Designing a Minibinder Against UPF0145 Protein VN24_21330

The target was the UPF0145 protein VN24_21330, with the sequence: MLLTTTSTIQGRDILEYSGVVTGEAIMGANVVRDFFASITDIVGGRSGAYESKLKEARDVAIEEMKQQASRIGANAIVGIDIDYEVVREGMLMVAVSGTAVRI

Its binding site combined a largely hydrophobic helix with neighboring strands that offered nonpolar side chains, acidic groups and exposed backbone.

The starting minibinder had 73 residues: SERRREIRRILREIEELERQALRIFRAFSKFVDRSNEDPEVSEESKEEYEEIREEARERLGEFDDAKERLRAL

Predicted starting complex, target first:
């Protein structure tokens, strides 16, 4: 399944707009502090790879969105937006949305 | 060269990390603002959230320096 944040896909026509699709993942409160604490090591070159619970949560939310798109017959998702909400007691929610289309 | 390809890869990863960090910072800042107005949140928690926000703001400042160093090759 093709994923893009753009509203169009270069070189392909959108044949059908199948609907809005979403996905979510929620993480514990310490994730925000841990994420920002990791930045210094990554940008300072002490760690060559970024890996975190944040990336894992984002991948879970995206997979949920892809499955939703598949269920309504889409083969691509355009206009993808990834957003974050901090909810009760500092828990981080990763939310993704997009428009499922056929190309 | 292999080194230049590696630097470009790292730069792309840093740029993506920066975009995510800004989105999370905005979400966390909204939470801190809500927390400050919520009488059910303890003063200790409000102070802790403010400290995390300030640390996060400081970490965000590190992206510009890192990108400049990598672009200088």
């Amino acid at each position: 399944m093709l994923l893009t944040t753009t509203s169009t896909i270069q070189g392909r026509d959108i044949l059908e707009y199948s609907g809005v699709v979403t996905g979510e993942a929620i993480m514990g409160a310490n994730v925000v502090r841990d994420f920002f604490a990791s930045i210094t090591d990554i940008v300072g070159g002490r760690s060559g790879a970024y890996e975190s619970k944040l990336k894992e949560a984002r991948d879970v939310a995206i997979e949920e969105m892809k499955q939703q798109a598949s269920r309504i017959g889409a083969n691509a998702i355009v206009g993808i937006d990834i957003d974050y909400e901090v909810v009760r007691e500092g828990m981080l929610m990763v939310a993704v949305s997009g428009t499922a289309v056929r190309i | 060269s292999e080194r230049r390809r590696e630097i470009r890869r790292i730069l792309r990863e840093i740029e993506e990390l920066e975009r995510q960090a800004l989105r999370i910072f905005r979400a966390f800042s909204k939470f801190v603002d809500r927390s400050n107005e919520d009488p059910e949140v303890s003063e200790e928690s409000k102070e802790e959230y403010e400290e995390i926000r300030e640390e996060a703001r400081e970490r965000l400042g590190e992206f510009d320096d890192a990108k400049e160093r990598l672009r200088a090759l």

All structures and outcomes described here were predicted by computation, and none was tested experimentally.

The binder engaged the site with two helices. On the first, Ile14, Leu17, Ala21, Ile24, Phe25 and Phe28 lay along the target's Val32–Val43 helix, while binder Arg23, Ala27, Phe31 and Arg34 reached the strands. On the second, binder Ile52 met target Arg33, and binder Ala56, Arg59, Leu60, Glu62, Phe63 and Ala66 covered target Phe36, Ile39, Thr40 and Val43. Each variant was made from, and compared with, the best design so far, called the reference.

Predicted binding to the target under Ile24→Leu/Arg34→Phe was improved. Binder Leu24 kept the isoleucine's contacts with target Phe35, Phe36 and Tyr84 but exchanged Leu54 for Val32. Binder Phe34 rested against target Val86, replacing the arginine's hydrogen bond to that residue's backbone and its salt bridge with target Glu85. Better nonpolar packing may have outweighed the lost polar bonds, although neither mutation was tried alone. Both were carried forward.

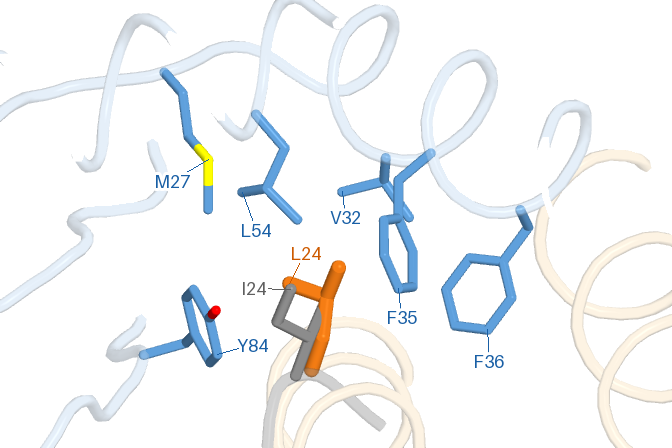
Binder Ile24→Leu, with the old side chain in gray, the new one in orange, and target Met27, Val32, Phe35, Phe36, Leu54 and Tyr84 in blue. Dashes in these pictures mark polar contacts in a single prediction; some don't hold up in repeat predictions, and the text doesn't count them.

Modelled binding after Lys30→Ile/Gly61→Arg/Glu68→Ala was better than that of the reference. Binder Lys30 had only grazed target Val86, whereas the branched, nonpolar isoleucine settled against it. Binder positions 61 and 68 made no lasting target contact before or after, though replacing glycine can stabilize a helix. The contributions could not be separated, and all three mutations entered the reference.

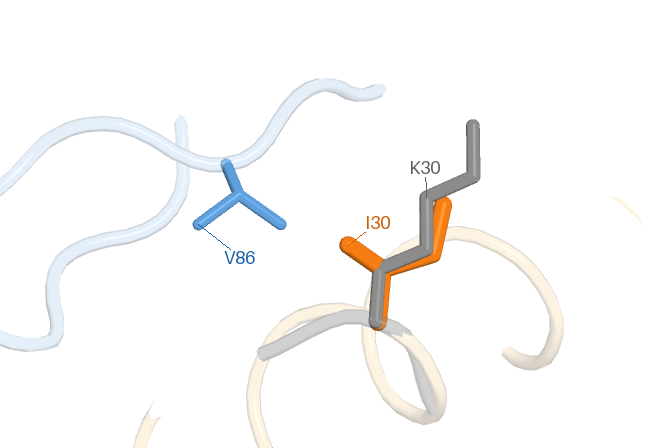
Binder Lys30→Ile beside target Val86.

The binder bearing Arg59→Lys was predicted to stick to the target far worse than the reference. Its arginine had lain against target Phe36 and Ile39 and hydrogen-bonded to Thr40. Lysine keeps the charge but is shorter and offers fewer hydrogen bond donors. The variant could not be placed reliably on the target, so the cause remained uncertain, and it was dropped.

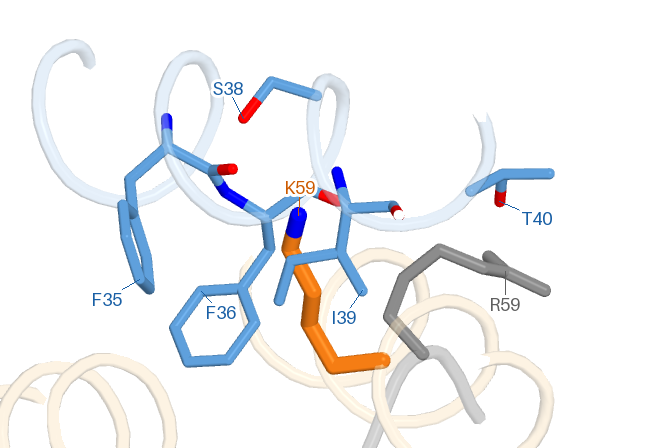
Binder Arg59→Lys, overlaid on the reference pose, near target Phe36, Ile39 and Thr40.

With Phe31→Val, the design ranked below the reference in predicted binding. The binder's ring had touched target Ala29, Val86, Gly90 and Leu92, and the smaller valine no longer reached Ala29. Binder Phe34 also lost target Val86, and binder Asp38 came near the like-charged target Glu89. New packing by binder Val41 and Tyr49 apparently did not compensate, and Phe31 stayed.

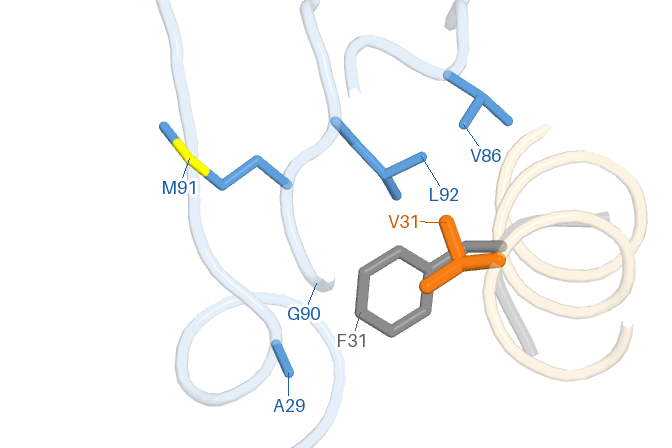
Binder Phe31→Val among target Ala29, Val86, Gly90, Met91 and Leu92.

In terms of computed binding, Ile30→Lys/Arg59→Lys was a large step backward from the reference. It removed the isoleucine that lay on target Val86 and the arginine that bonded to target Thr40, and no dependable bound arrangement emerged. Because Arg59→Lys had already done comparable harm alone, this discarded variant said little about binder position 30.

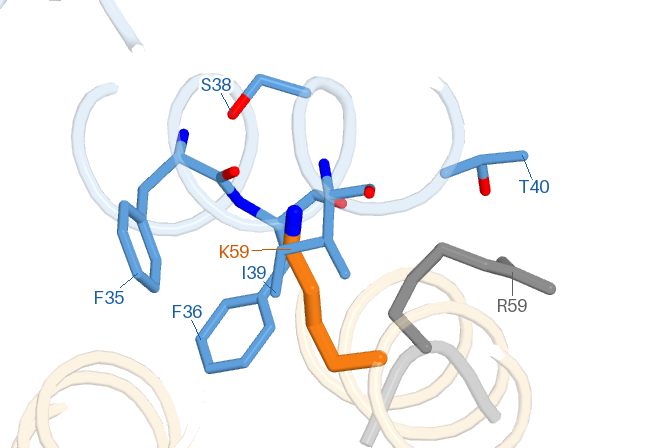
Binder Arg59→Lys from the double variant, superimposed on the reference pose beside target Phe36, Ile39 and Thr40.

Ile10→Lys/Arg59→Lys in the binder was predicted to raise affinity for the target. Binder Ile10 had lacked a stable contact, but Lys10 hydrogen-bonded to the backbone of target Gly45. Binder Lys59 stayed against target Phe36 and Ile39 and bonded to the Ile39 backbone instead of Thr40. Binder Glu51 and Glu55 gained salt bridges with target Arg33, while binder Glu62 lost target Thr40. Since Arg59→Lys alone had fared so poorly, the change at position 10 evidently altered its effect, showing how much a mutation can depend on its background. The pair was adopted.

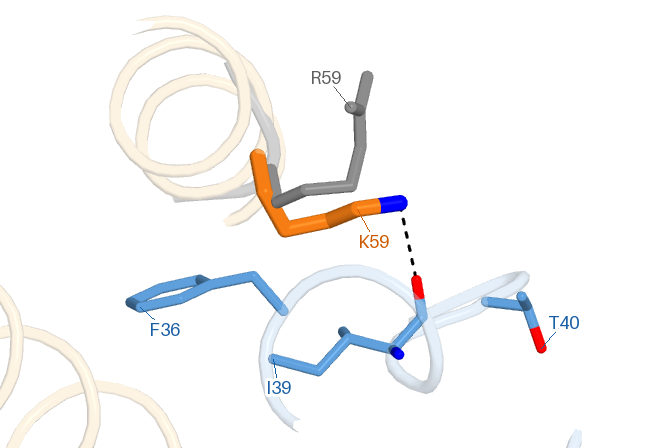
Binder Arg59→Lys with target Phe36, Ile39 and Thr40.

Under Gln20→Glu, predicted binding was severely impaired. Binder Gln20 had hydrogen-bonded to target Tyr84, and the variant yielded no trustworthy complex. Glutamate has nearly the same shape but lacks the amide's hydrogen bond donor and brings a negative charge, which may have suited the target's acidic strand poorly. The glutamine was retained.

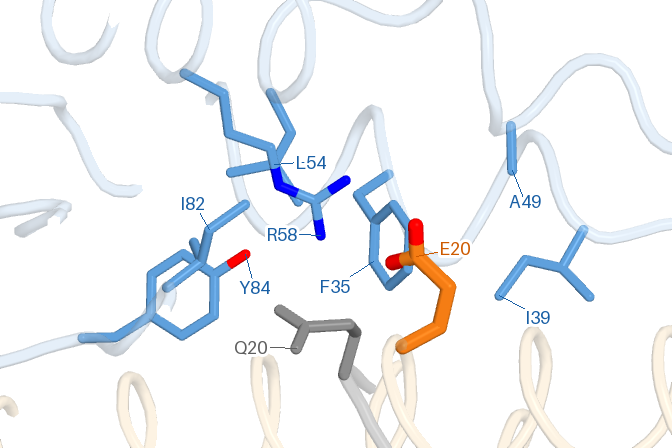
Binder Gln20→Glu, laid onto the reference pose, near target Leu54, Arg58, Ile82 and Tyr84.

Computed binding after Phe63→Ala was far worse than that of the reference. The binder's ring had covered target Ile39 and Ile42, and without it no clear binding mode was found. A methyl group was presumably too small to bury these hydrophobic side chains, and the reference stood.

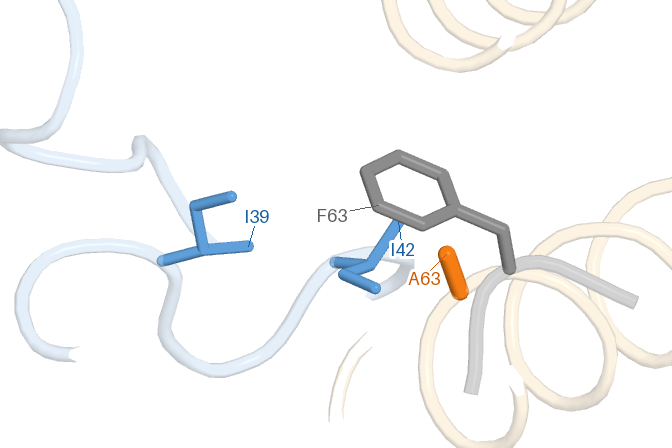
Binder Phe63→Ala, overlaid on the reference pose, facing target Ile39 and Ile42.

The binder bearing Ala56→Thr was predicted to hold the target about as well as the reference. Threonine touched target Phe36 just as alanine had, although binder Ile52 lost contact with target Val32. The position seemed to tolerate a little more bulk without benefiting, so alanine remained.

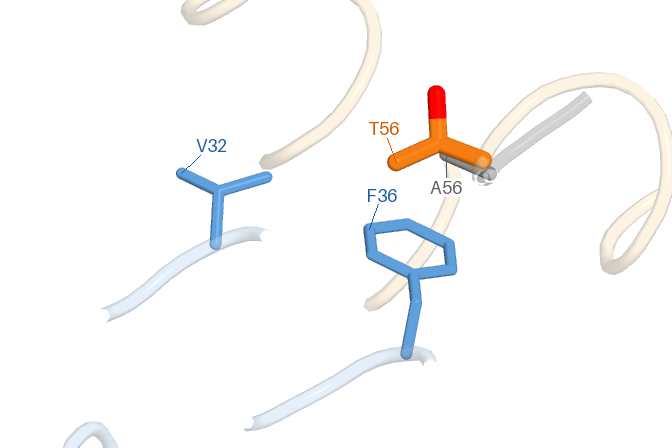
Binder Ala56→Thr next to target Val32 and Phe36.

With Lys59→Leu/Phe63→Gln, the design ranked far below the reference in modelled binding. Binder Leu59 kept target Phe36 but lost both the packing and the backbone hydrogen bond with Ile39. Binder Gln63 touched target Val43 in place of Ile39 and Ile42, and the binder's links to target Gly45 through Lys10 and to Arg33 through Glu48 disappeared. Uncovering target Ile39 was a plausible cause shared by both mutations, and neither was kept.

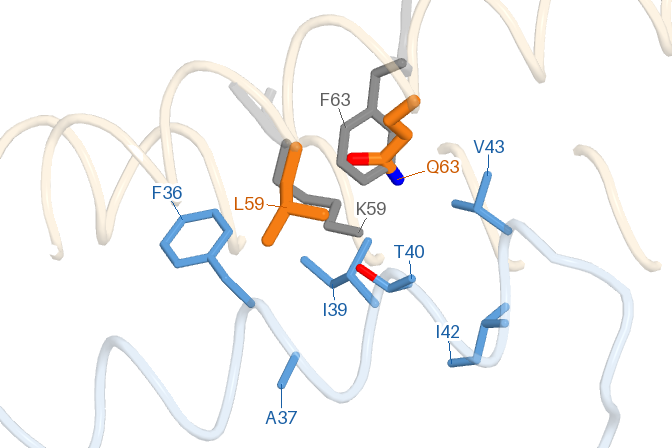
Binder Lys59→Leu/Phe63→Gln along target Phe36, Ile39, Thr40, Ile42 and Val43.

For predicted binding, Lys10→Arg/Arg23→Lys was neither a gain nor a loss. Binder Arg10 bonded to the backbone of target Ile42 rather than Gly45. Binder Lys23 reproduced the arginine's salt bridge with target Asp81, its hydrogen bond to the Ile82 backbone and its contact with Tyr84. Amid scattered gains and losses elsewhere, either long, positive side chain appeared to serve at these positions. The reference was unchanged.

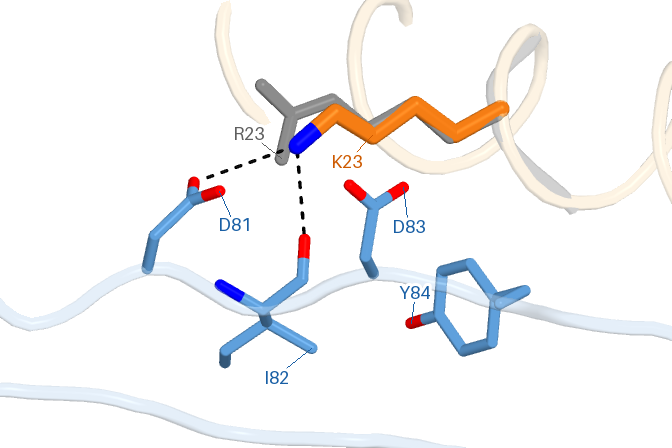
Binder Arg23→Lys against target Asp81, Ile82, Asp83 and Tyr84.

Ser29→Val in the binder raised the computed affinity for the target. Neither side chain touched the target consistently, so direct contacts did not explain the gain. Elsewhere, binder Lys59 and Glu62 gained hydrogen bonds to target Thr40, and binder Leu17 replaced Ile14 against target Ile42, while binder Lys10 and Glu51 lost their links to target Gly45 and Arg33. The valine may have subtly changed how the helices sat, and it joined the reference.

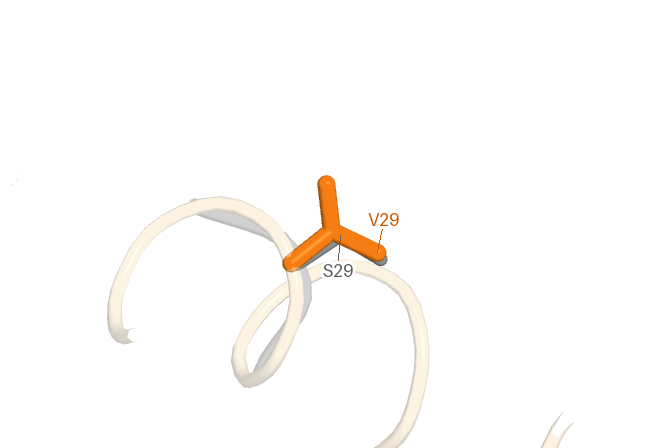
Binder Ser29→Val, with no target residue near enough to be drawn.

Modelled binding under Phe25→Val was impaired. Binder Phe25 had only brushed target Phe36, whereas valine packed against it, and binder Arg26 gained a salt bridge with target Asp83. These added contacts did not account for the decline. The ring may have supported the binder's own fold, and it was retained.

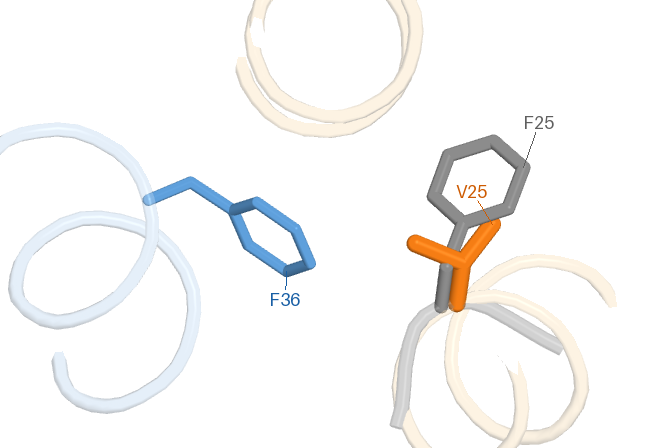
Binder Phe25→Val beside target Phe36.

After Gln20→Glu/Glu62→Leu, predicted binding was much worse than that of the reference. Binder Gln20 had by then been bonding to target Arg58, Tyr84 and the Ile82 backbone, and binder Glu62 to target Thr40. The variant had no reliable placement and was set aside. This matched the result of Gln20→Glu alone, leaving the leucine's effect unknown.

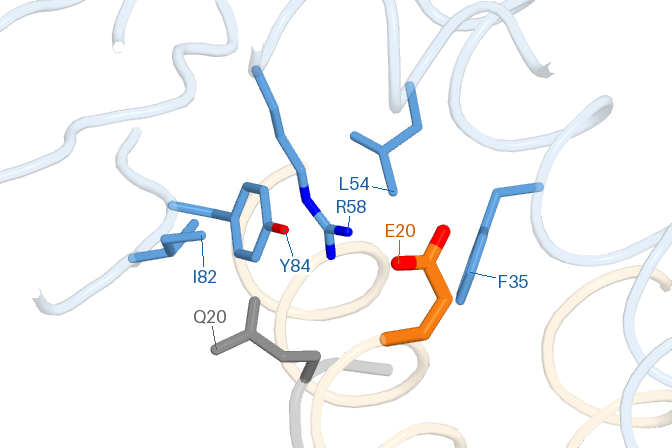
Binder Gln20→Glu, superimposed on the reference pose, among target Phe35, Leu54, Arg58, Ile82 and Tyr84.

The binder bearing Ile30→Lys/Lys59→Arg, which restored two starting residues, was predicted to stick less well than the reference. Binder Lys30 again made only glancing contact with target Val86. Binder Arg59 kept target Phe36 and added Ile39 but lacked the lysine's bond to Thr40, and binder Gln20 lost its bond to the target's Ile82 backbone. Either reversal could have been responsible, and neither was carried forward.

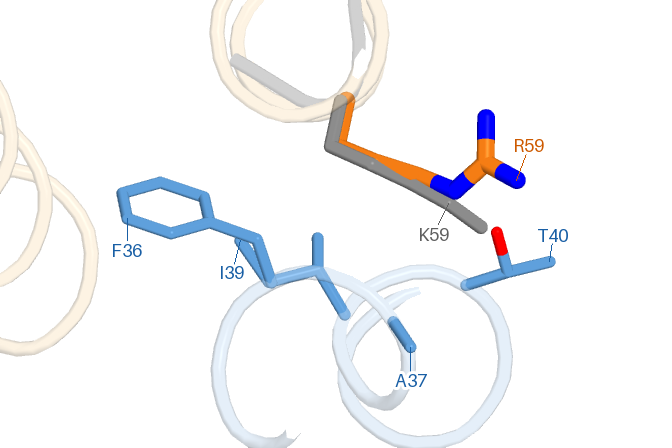
Binder Lys59→Arg near target Phe36, Ala37, Ile39 and Thr40.

With Phe31→Leu/Phe63→Ile/Ala66→Leu, the design fell far below the reference in computed binding. Binder Phe31 had been only skimming the target around Val86 and Gly90, binder Phe63 had covered target Ile39 and Val43, and binder Ala66 had met Val43. No credible complex emerged to show new contacts. Losing the rings or crowding target Val43 could each have mattered, and all three mutations were rejected.

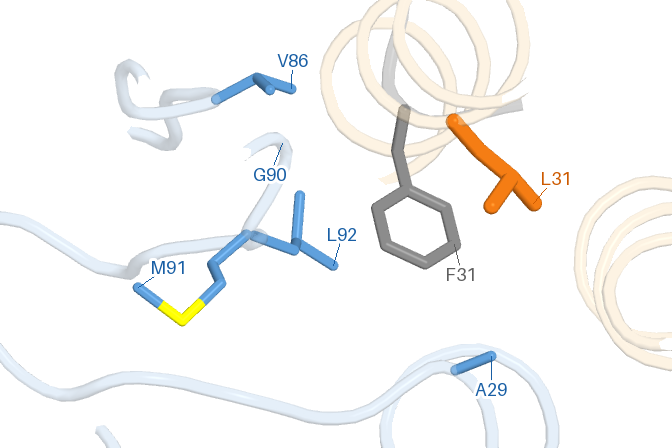
Binder Phe31→Leu, laid onto the reference pose, with target Ala29, Val86, Gly90, Met91 and Leu92.

In terms of predicted binding, Leu24→Val/Phe63→Tyr was a major step backward. Binder Val24 touched the same target residues as leucine, but binder Leu17, Gln20 and Ala21 lost contacts with target Phe35, Ile82 and Phe36, respectively. Binder Tyr63 held target Ile39 but not Val43. Valine's poorer fit to a helix or tyrosine's hydroxyl on a nonpolar surface might explain the result. The variant was not adopted.

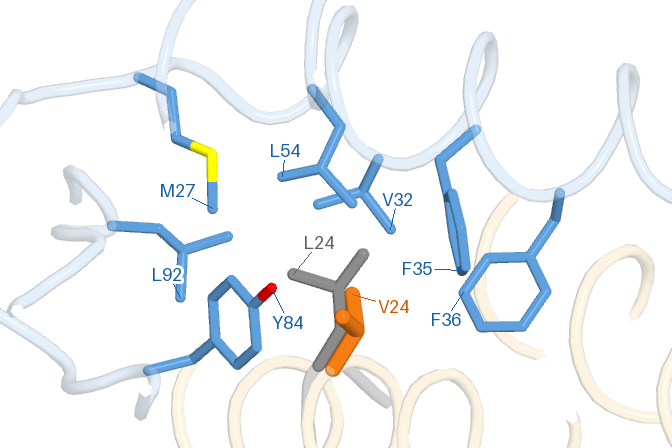
Binder Leu24→Val surrounded by target Val32, Phe35, Phe36 and Tyr84.

The best design overall carried Ile10→Lys/Ile24→Leu/Ser29→Val/Lys30→Ile/Arg34→Phe/Arg59→Lys/Gly61→Arg/Glu68→Ala. It was predicted to bind far better than the starting design, with a confidently modelled interface.

Its sequence was: SERRREIRRKLREIEELERQALRLFRAFVIFVDFSNEDPEVSEESKEEYEEIREEAREKLREFDDAKARLRAL

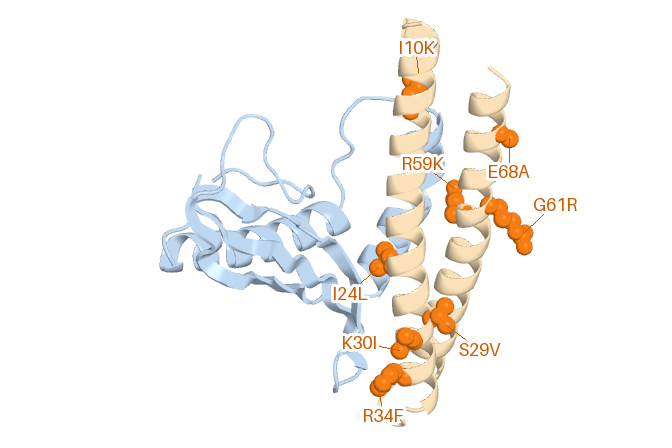
The final complex, with the target in pale blue, the binder in pale orange and side chains that differ from the start as orange spheres.

Taken together, the predictions favored broad hydrophobic coverage of the target's helix and strands. Binder Leu24 sat among target Val32, Phe35, Phe36 and Tyr84, binder Phe63 covered target Ile39 and Val43, and a small residue at binder position 56 sufficed against target Phe36. Nonpolar Ile30 and Phe34 on the binder appeared to suit target Val86, although each arrived with other mutations. Phenylalanine was preferred to valine at binder positions 25 and 31, and valine to serine at 29, despite little or no direct contact in the final design.

Around this core, the predictions favored specific polar groups on the binder: a neutral amide at position 20, a long positive side chain at 23 facing target Asp81, and lysine at 59 near target Thr40, provided position 10 was also basic. They argued against glutamate at binder position 20, against Lys59 paired with Ile10, and against replacing Phe63, since every variant without that phenylalanine was predicted to bind far worse.